The starting design was a helical minibinder of 94 residues that had no well-defined placement on its target, the bacterial HTH-type transcriptional regulator ImmR. All structures and outcomes described here were computed rather than measured, so every statement about binding is a prediction drawn from a modelled interface.

The target sequence was: MIIRSNLKEVRQDHDITQQEVAAILGVAQNTYSQYENGKIELTAPVLIQLADYYQVSIDYLLGHAGTGRTGNSNMTIMDTRMRELREDRDLSQAQVAKILNCDQSLYSKYERGQRELPLRFALLLADYYHVSLDYLMCRTTKKEIAL

The starting binder sequence was: GGDEDEERRRYRRIKEALRYMYLLARDMVYSIIDAKRTGQPPDELAAILRRLLARFDAAVEEAEKEPAFEDFIDARANIFLMAKVARQSLAELE

Backbone model:
């Protein structure tokens, strides 16, 4: 699945080159260009690294609603609010696994932090729970509705 | 009965290690960027990178004692790429 992004616009707004962003990520310039044009799949760590550098939300990098900056994040890429959000809505792990169209055992591993949550599933959960990606990923305590 | 508790502690330790390694690696990259912007003396940047890489390498050695650490492919790849940039920069300064 190709995830739409605002990477080019955000980079241009900060007046830096693809080569400079590639250096931040530790990749070749053409690899970064492929992230920008959707040729390769974005991952949560890449987005967190860019969000940290630009001091913007992950949702802003993806072109979602809102233009505000969020507070700095020192959270790991493995922390999520999946369990809290699920329990607050009285859902079972089986019900959420069905929403993601994945096995319940695999969902349980994501929730326990035994597997890295794929960005695609993070987007689906944020949309389903009506929270920002930054909230889901423990980068902020402020809820924002994902659109 | 303590298998689930031990498993939880094991993965918590892995997440804490990844966070620590990420913050160290990020500091390395930011130090390089800041040095270029401010014209920081090469000796000063090299000293910073040496210190951060030593801590990073020690953290990696400790984290690798846990076999499950290898399963965090995306996080590890991102963190190690940042450290690679820092190691290359240090080599160029020396």
């Amino acid at each position: 699945m190709i995830i739409r992004s605002n990477l080019k616009e955000v980079r241009q707004d900060h007046d830096i080159t693809q080569q400079e962003v590639a250096a931040i990520l530790g990749v070749a310039q053409n690899t970064y260009s492929q992230y920008e044009n959707g040729k390769i799949e974005l991952t949560a760590p890449v987005l967190i690294q860019l969000a940290d550098y630009y001091q913007v939300s992950i949702d802003y990098l993806l072109g979602h609603a809102g233009t505000g900056r969020t507070g700095n994040s020192n959270m790991t890429i493995m922390d999520t609010r999946m369990r809290e959000l699920r329990e607050d809505r009285d859902l079972s792990q089986a019900q959420v696994a069905k929403i993601l169209n994945c096995d319940q055992s695999l969902y349980s591993k994501y929730e326990r932090g035994q597997r890295e949550l794929p960005l695609r599933f993070a987007l689906l959960l944020a949309d389903y729970y009506h929270v920002s990606l930054d909230y889901l990923m423990c980068r902020t305590t402020k809820k924002e509705i994902a659109l | 009965g303590g298998d689930e508790d031990e498993e939880r502690r094991r993965y918590r330790r892995i997440k804490e290690a990844l966070r620590y390694m990420y913050l160290l690696a990020r500091d390395m990259v930011y130090s390089i960027i800041d040095a270029k912007r401010t014209g920081q003396p090469p000796d000063e940047l090299a000293a910073i990178l040496r210190r951060l890489l030593a801590r990073f390498d020690a953290a990696v050695e400790e984290a690798e004692k846990e076999p499950a650490f290898e399963d965090f492919i995306d996080a590890r790849a991102n963190i190690f790429l940042m450290a690679k940039v820092a190691r290359q920069s240090l080599a160029e300064l020396e």

Each design carried a substitution in the binder and was compared with the parent, meaning the best-ranked sequence up to that point. The first design, N78D, was computed to be unfavorable. It exchanged a neutral amide in binder helix 4 for a carboxylate of nearly the same shape. Neither the parent nor the variant could be placed reliably on the target, so the effect of the added negative charge could not be traced to a contact.

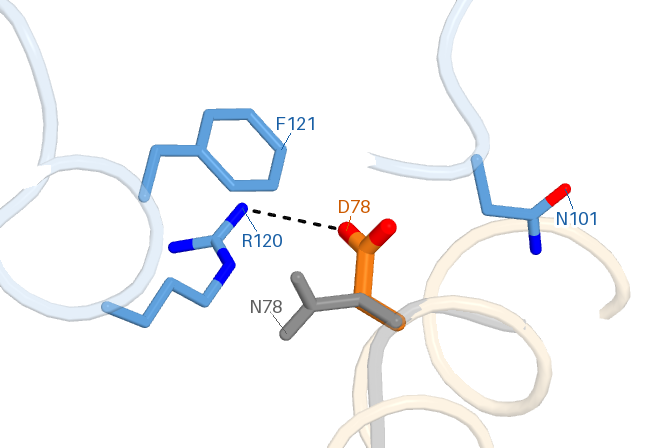
The N78D site is shown with the binders superimposed, the old side chain in gray, the new one in orange and target residues N101, R120 and F121 in blue. Dashes in these pictures mark polar contacts in a single prediction; the text counts only contacts that most of the models share.

With R26V, in binder helix 1, predicted affinity fell. A long, positively charged side chain gave way to a short, branched hydrocarbon that is generally less suited to helices. The binder's position remained uncertain, and no particular interaction accounted for the loss.

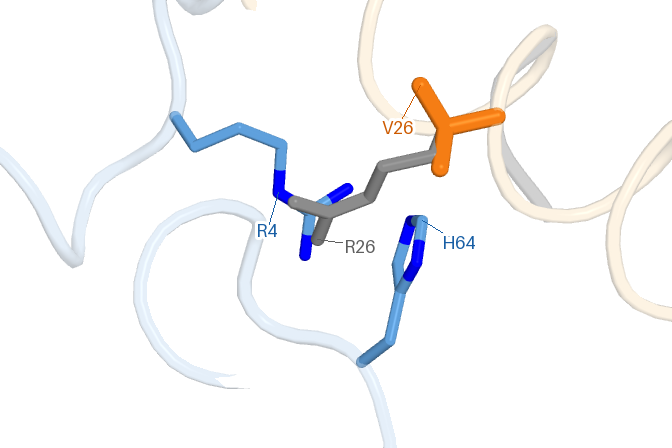
R26V is shown on superimposed binders beside target residues R4 and H64.

R26W put a large aromatic ring at the same position, and the modelled interface deteriorated. Tryptophan offers far more surface for burial than valine does, but the extra bulk did not settle the binder on the target.

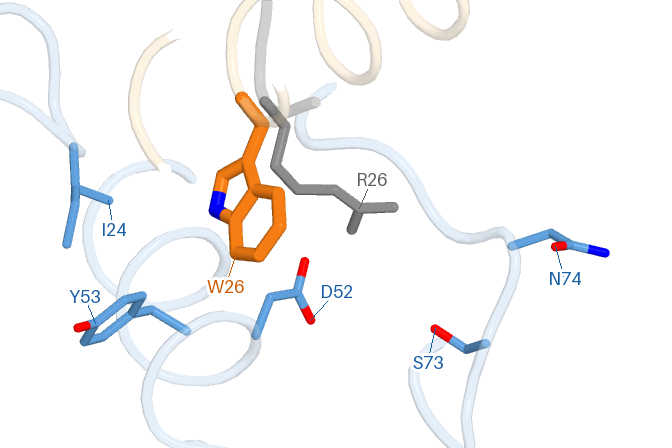
R26W is shown among target residues I24, D52, Y53, S73 and N74.

The A75D substitution in helix 4 lowered predicted affinity. Aspartate is costlier to bury than alanine and a poorer helix former. Either property might have mattered, although there was no dependable binding geometry against which to judge them.

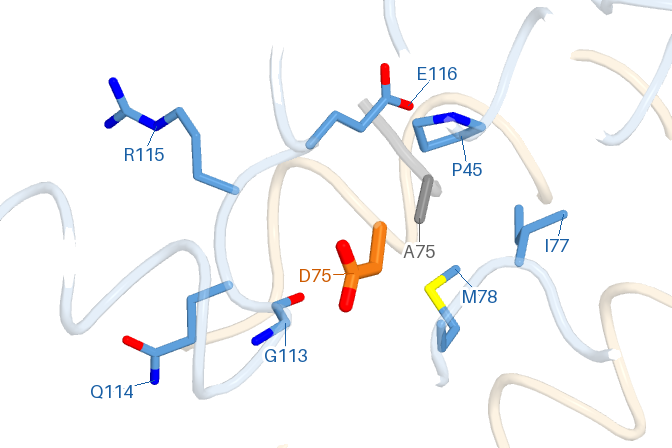
A75D is shown with nearby target residues, including I77, M78, Q114 and E116.

The design carrying N78F was computed to be unfavorable. Phenylalanine removed the hydrogen-bonding capacity of the asparagine side chain and supplied a nonpolar ring instead. As with aspartate at this position, no clear binding mode emerged.

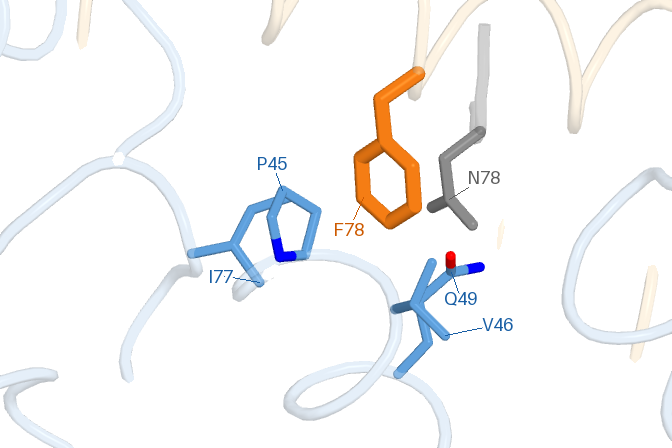
N78F is shown beside target residues P45, V46, Q49 and I77.

When R26H was introduced, the modelled interface deteriorated. Histidine is polar but shorter than arginine and mostly uncharged at neutral pH. Its partners on the target, if it had any, could not be assigned.

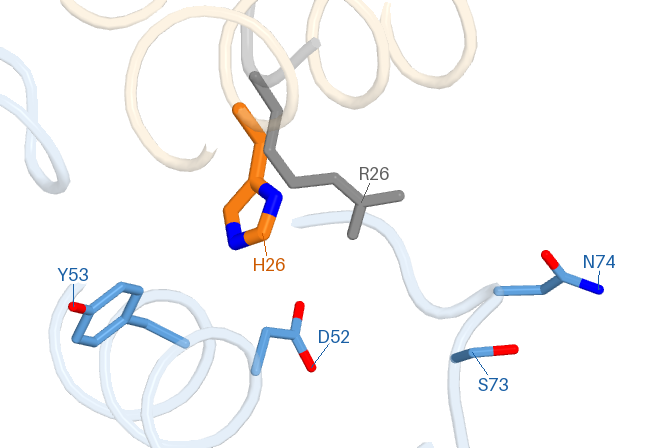
R26H is shown with target residues D52, Y53, S73 and N74.

R19F, in helix 1, left predicted affinity essentially unchanged. Unlike the parent, this design did adopt a defined position, with the phenylalanine lying against target M75, T76 and I77. An aromatic ring is a reasonable partner for that partly nonpolar stretch, but the contacts brought no clear advantage, and the substitution was not carried forward.

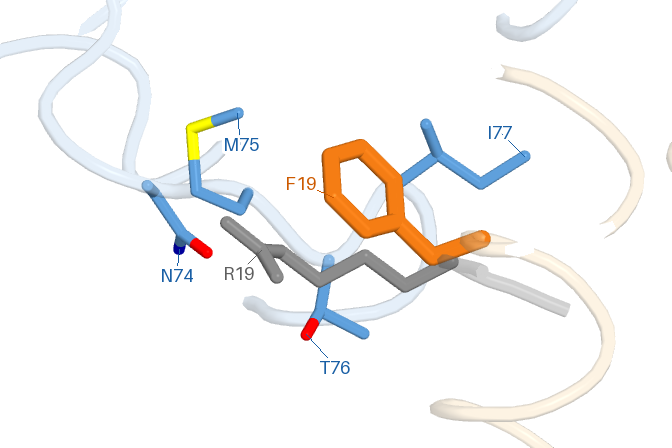
R19F is shown alongside target residues N74, M75, T76 and I77.

Predicted affinity fell with Y22R, which replaced an aromatic side chain in helix 1 with a flexible, charged one. The loss of a flat packing surface was a possible cause, though neither model was certain enough to show it.

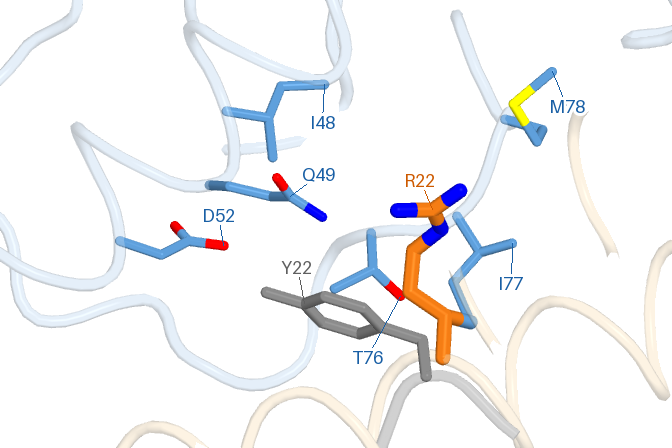
Y22R is shown with surrounding target residues, including Q49, D52 and I77.

M82Y, in helix 4, was computed to be unfavorable. Methionine can bend to fit an irregular surface, whereas tyrosine brings a rigid ring and a polar hydroxyl. With the binder's orientation unresolved, the contacts offered no explanation.

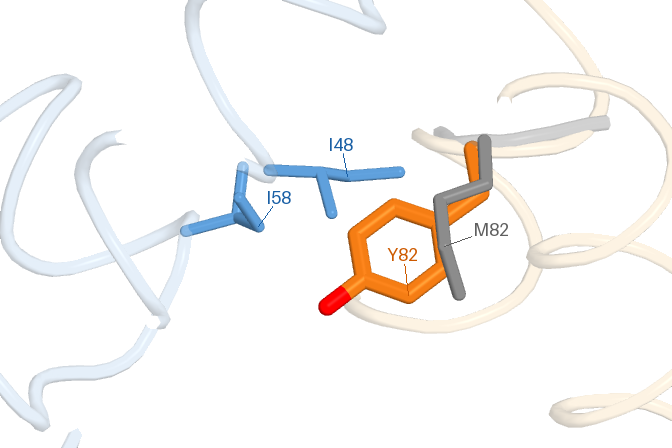
M82Y is shown on superimposed binders near target residues I48 and I58.

In the Y22N design, the modelled interface deteriorated, again without a trustworthy placement. A small neutral amide had thus fared poorly at the same position as a long cation, which suggested that some property of tyrosine, perhaps its ring, was useful there.

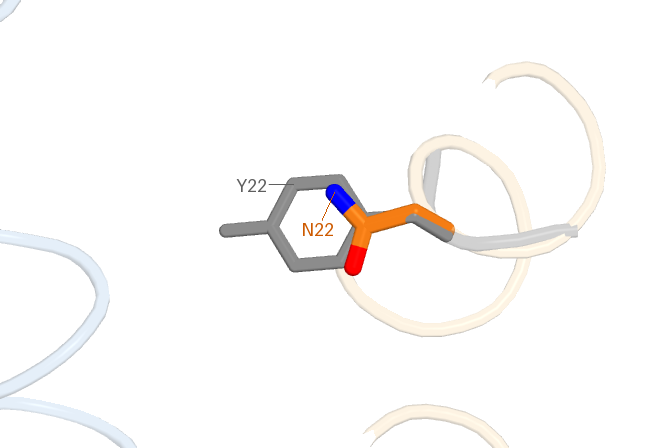
Y22N is shown on superimposed binders, with no target residue near enough to draw.

A75E caused predicted affinity to fall, and its contacts could not be established. Glutamate is accommodated in helices more readily than aspartate, so the shared outcome pointed tentatively to negative charge or added size as the difficulty at binder position 75.

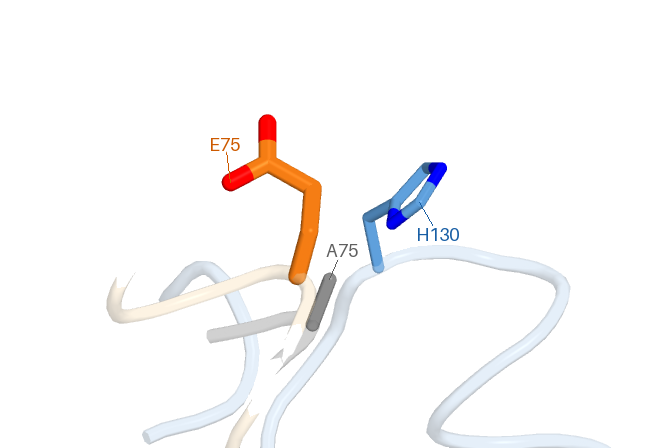
A75E is shown on superimposed binders with target residue H130.

The R26N substitution was computed to be unfavorable and left the binding mode undetermined. Valine, tryptophan, histidine and asparagine had all ranked below arginine, a pattern consistent with a role for its charge or flexible reach. The starting design remained the parent.

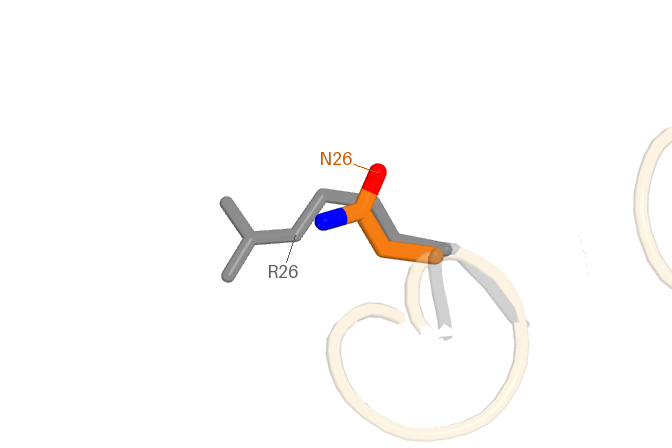
R26N is shown on superimposed binders, with no target residue within drawing distance.

With V29I, in helix 1, the modelled interface improved greatly. Whereas the parent had no settled position, this design docked with I29 against A23 and I24 of a target helix. Isoleucine is only one methylene group larger than valine, and that extra reach probably allowed closer packing on this nonpolar patch. Its somewhat greater compatibility with helices may also have helped. The V29I design became the parent.

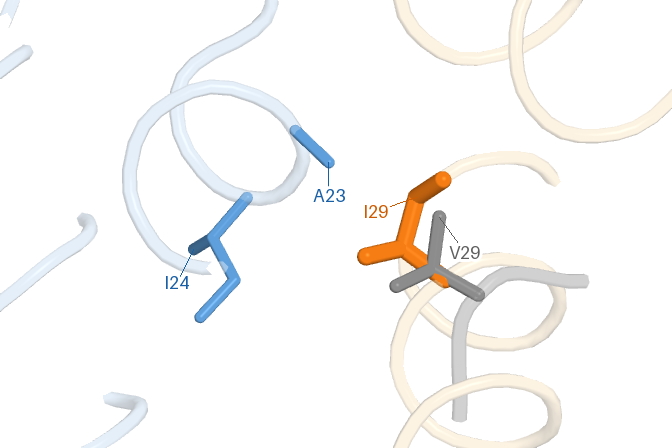
V29I is shown next to target residues A23 and I24.

R19S, made on this parent, lowered predicted affinity. Binder R19 had rested against target N74 and T76 and donated a hydrogen bond to the N74 backbone. Serine kept the contact with T76 and bonded to the target's I77 backbone instead, while the binder as a whole shifted. In the new position, binder E7 and Y22 formed hydrogen bonds to target Q114 and D52, respectively, binder K15 formed a salt bridge with target D79, and binder R8 moved away from the like charge of target R83. However, binder Y11 lost its packing against target R112, and binder I29 no longer met target A23. The lost packing may have outweighed the polar gains, since exposed polar pairs must compete with water. The substitution was not retained.

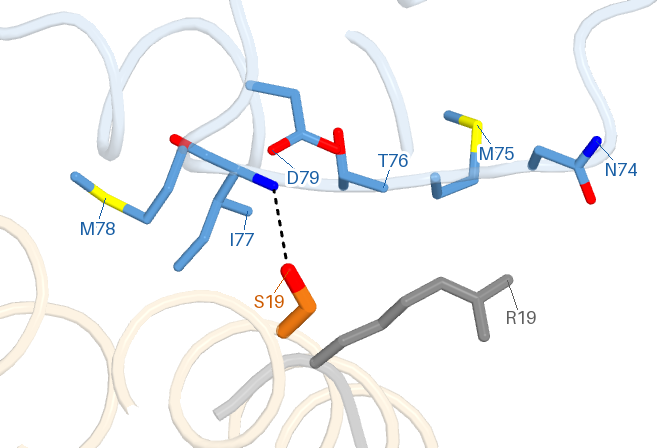
R19S is shown along the target segment from N74 to D79.

On introduction of N78L, the modelled interface deteriorated sharply. In the parent, binder N78 had formed a hydrogen bond with E116 in a target loop, whereas the leucine variant could no longer be placed reliably. Leucine is close to asparagine in size but has no side-chain donor, so it probably left the target carboxylate without a partner. The earlier aspartate and phenylalanine variants also lacked such a donor, although they had been made in the starting design.

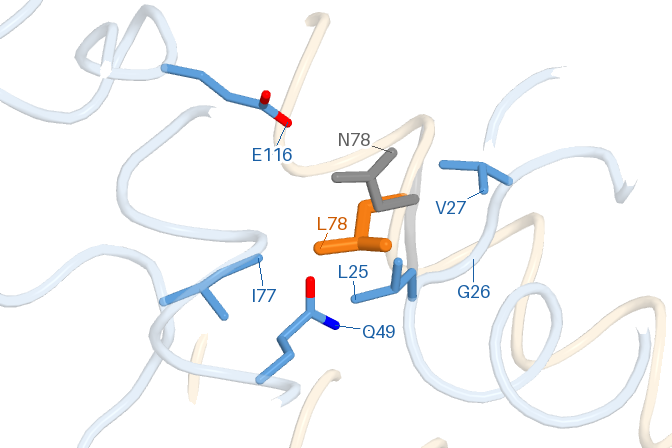
N78L is shown on superimposed binders with target residues including L25, V27, Q49 and E116.

N78R produced a large rise in predicted affinity. The hydrogen bond to target E116 became a salt bridge, and the longer side chain also lay against target V46 and formed hydrogen bonds with Q49 and the backbone of L25. Arginine appeared to suit this site because its aliphatic stem could cover nonpolar surface while its guanidinium group reached the surrounding acceptors. Elsewhere, binder R19 gained a salt bridge with target D79, binder I73 formed a main-chain hydrogen bond with the backbone of target Q114, and binder D74 came against target R115. This design, V29I+N78R, became the parent.

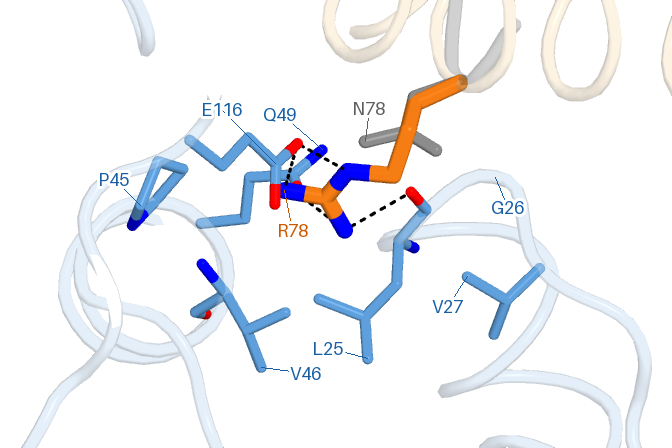
N78R is shown among target residues including L25, V46, Q49 and E116.

The R19Q substitution was computed to be favorable. Binder R19 had contacted target T76, bonded to the N74 backbone and paired with D79. Glutamine gave up the latter two interactions but stayed against T76, forming hydrogen bonds with that residue and with the backbone of target M75 and I77. Binder R78 additionally settled against target G26 and V27, while binder R26 lost a hydrogen bond to the backbone of target S73. An amide can both donate and accept hydrogen bonds, and glutamine plausibly had the length to engage this stretch of backbone without the displacement seen with serine. That comparison was tentative, because the two substitutions had different parents. R19Q was retained.

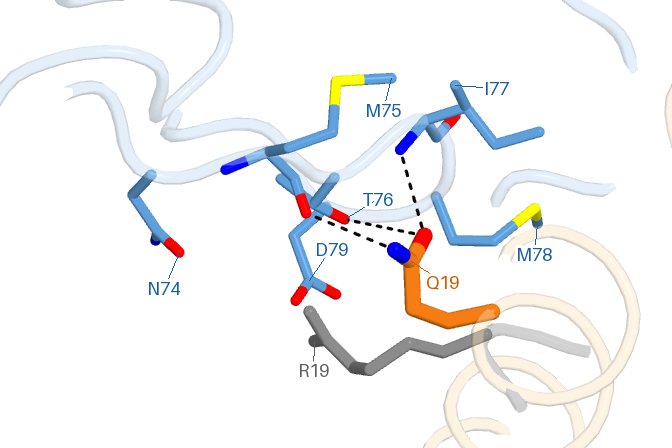
R19Q is shown along the target segment from N74 to D79.

The best design overall was V29I+N78R+R19Q, which had a confidently modelled interface and a predicted affinity far above that of the starting design. Its sequence was: GGDEDEERRRYRRIKEALQYMYLLARDMIYSIIDAKRTGQPPDELAAILRRLLARFDAAVEEAEKEPAFEDFIDARARIFLMAKVARQSLAELE

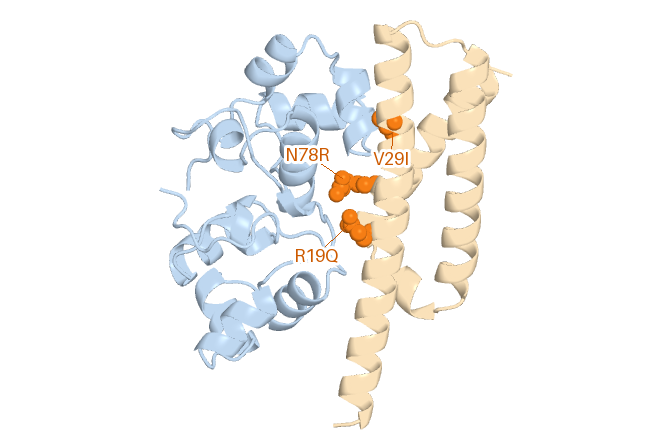
The whole complex is shown with the target in pale blue, the binder in pale orange and the side chains introduced by V29I+N78R+R19Q as orange spheres.

Taken together, the predictions favored a binder that presented helices 1 and 4 to a mixed polar and nonpolar surface. On helix 1, they preferred isoleucine at position 29, against target A23 and I24, and glutamine at position 19, along the target backbone from M75 to I77. Binder Y22 packed against target Q49, M75 and I77, in keeping with a preference for an aromatic ring there. Other contacts were seen in the model but not tested by substitution: binder Y30 and I33 also covered target I24, binder K15 and L18 met target M78, and binder K36 and R37 formed salt bridges with target E20.

On helix 4, the predictions favored a long, positively charged donor at position 78, able to reach target E116, Q49 and the L25 backbone. It was flanked by the small A75 against target M78 and the flexible M82 against target L25 and G26, while binder residues 71 to 74 followed the target loop from G113 to E116. The choices to avoid were nonpolar or acidic residues at binder position 78 and serine at 19. On the weaker evidence of designs with no settled placement, the predictions also disfavored acidic residues at 75, tyrosine at 82, arginine or asparagine at 22, and every tested replacement of R26.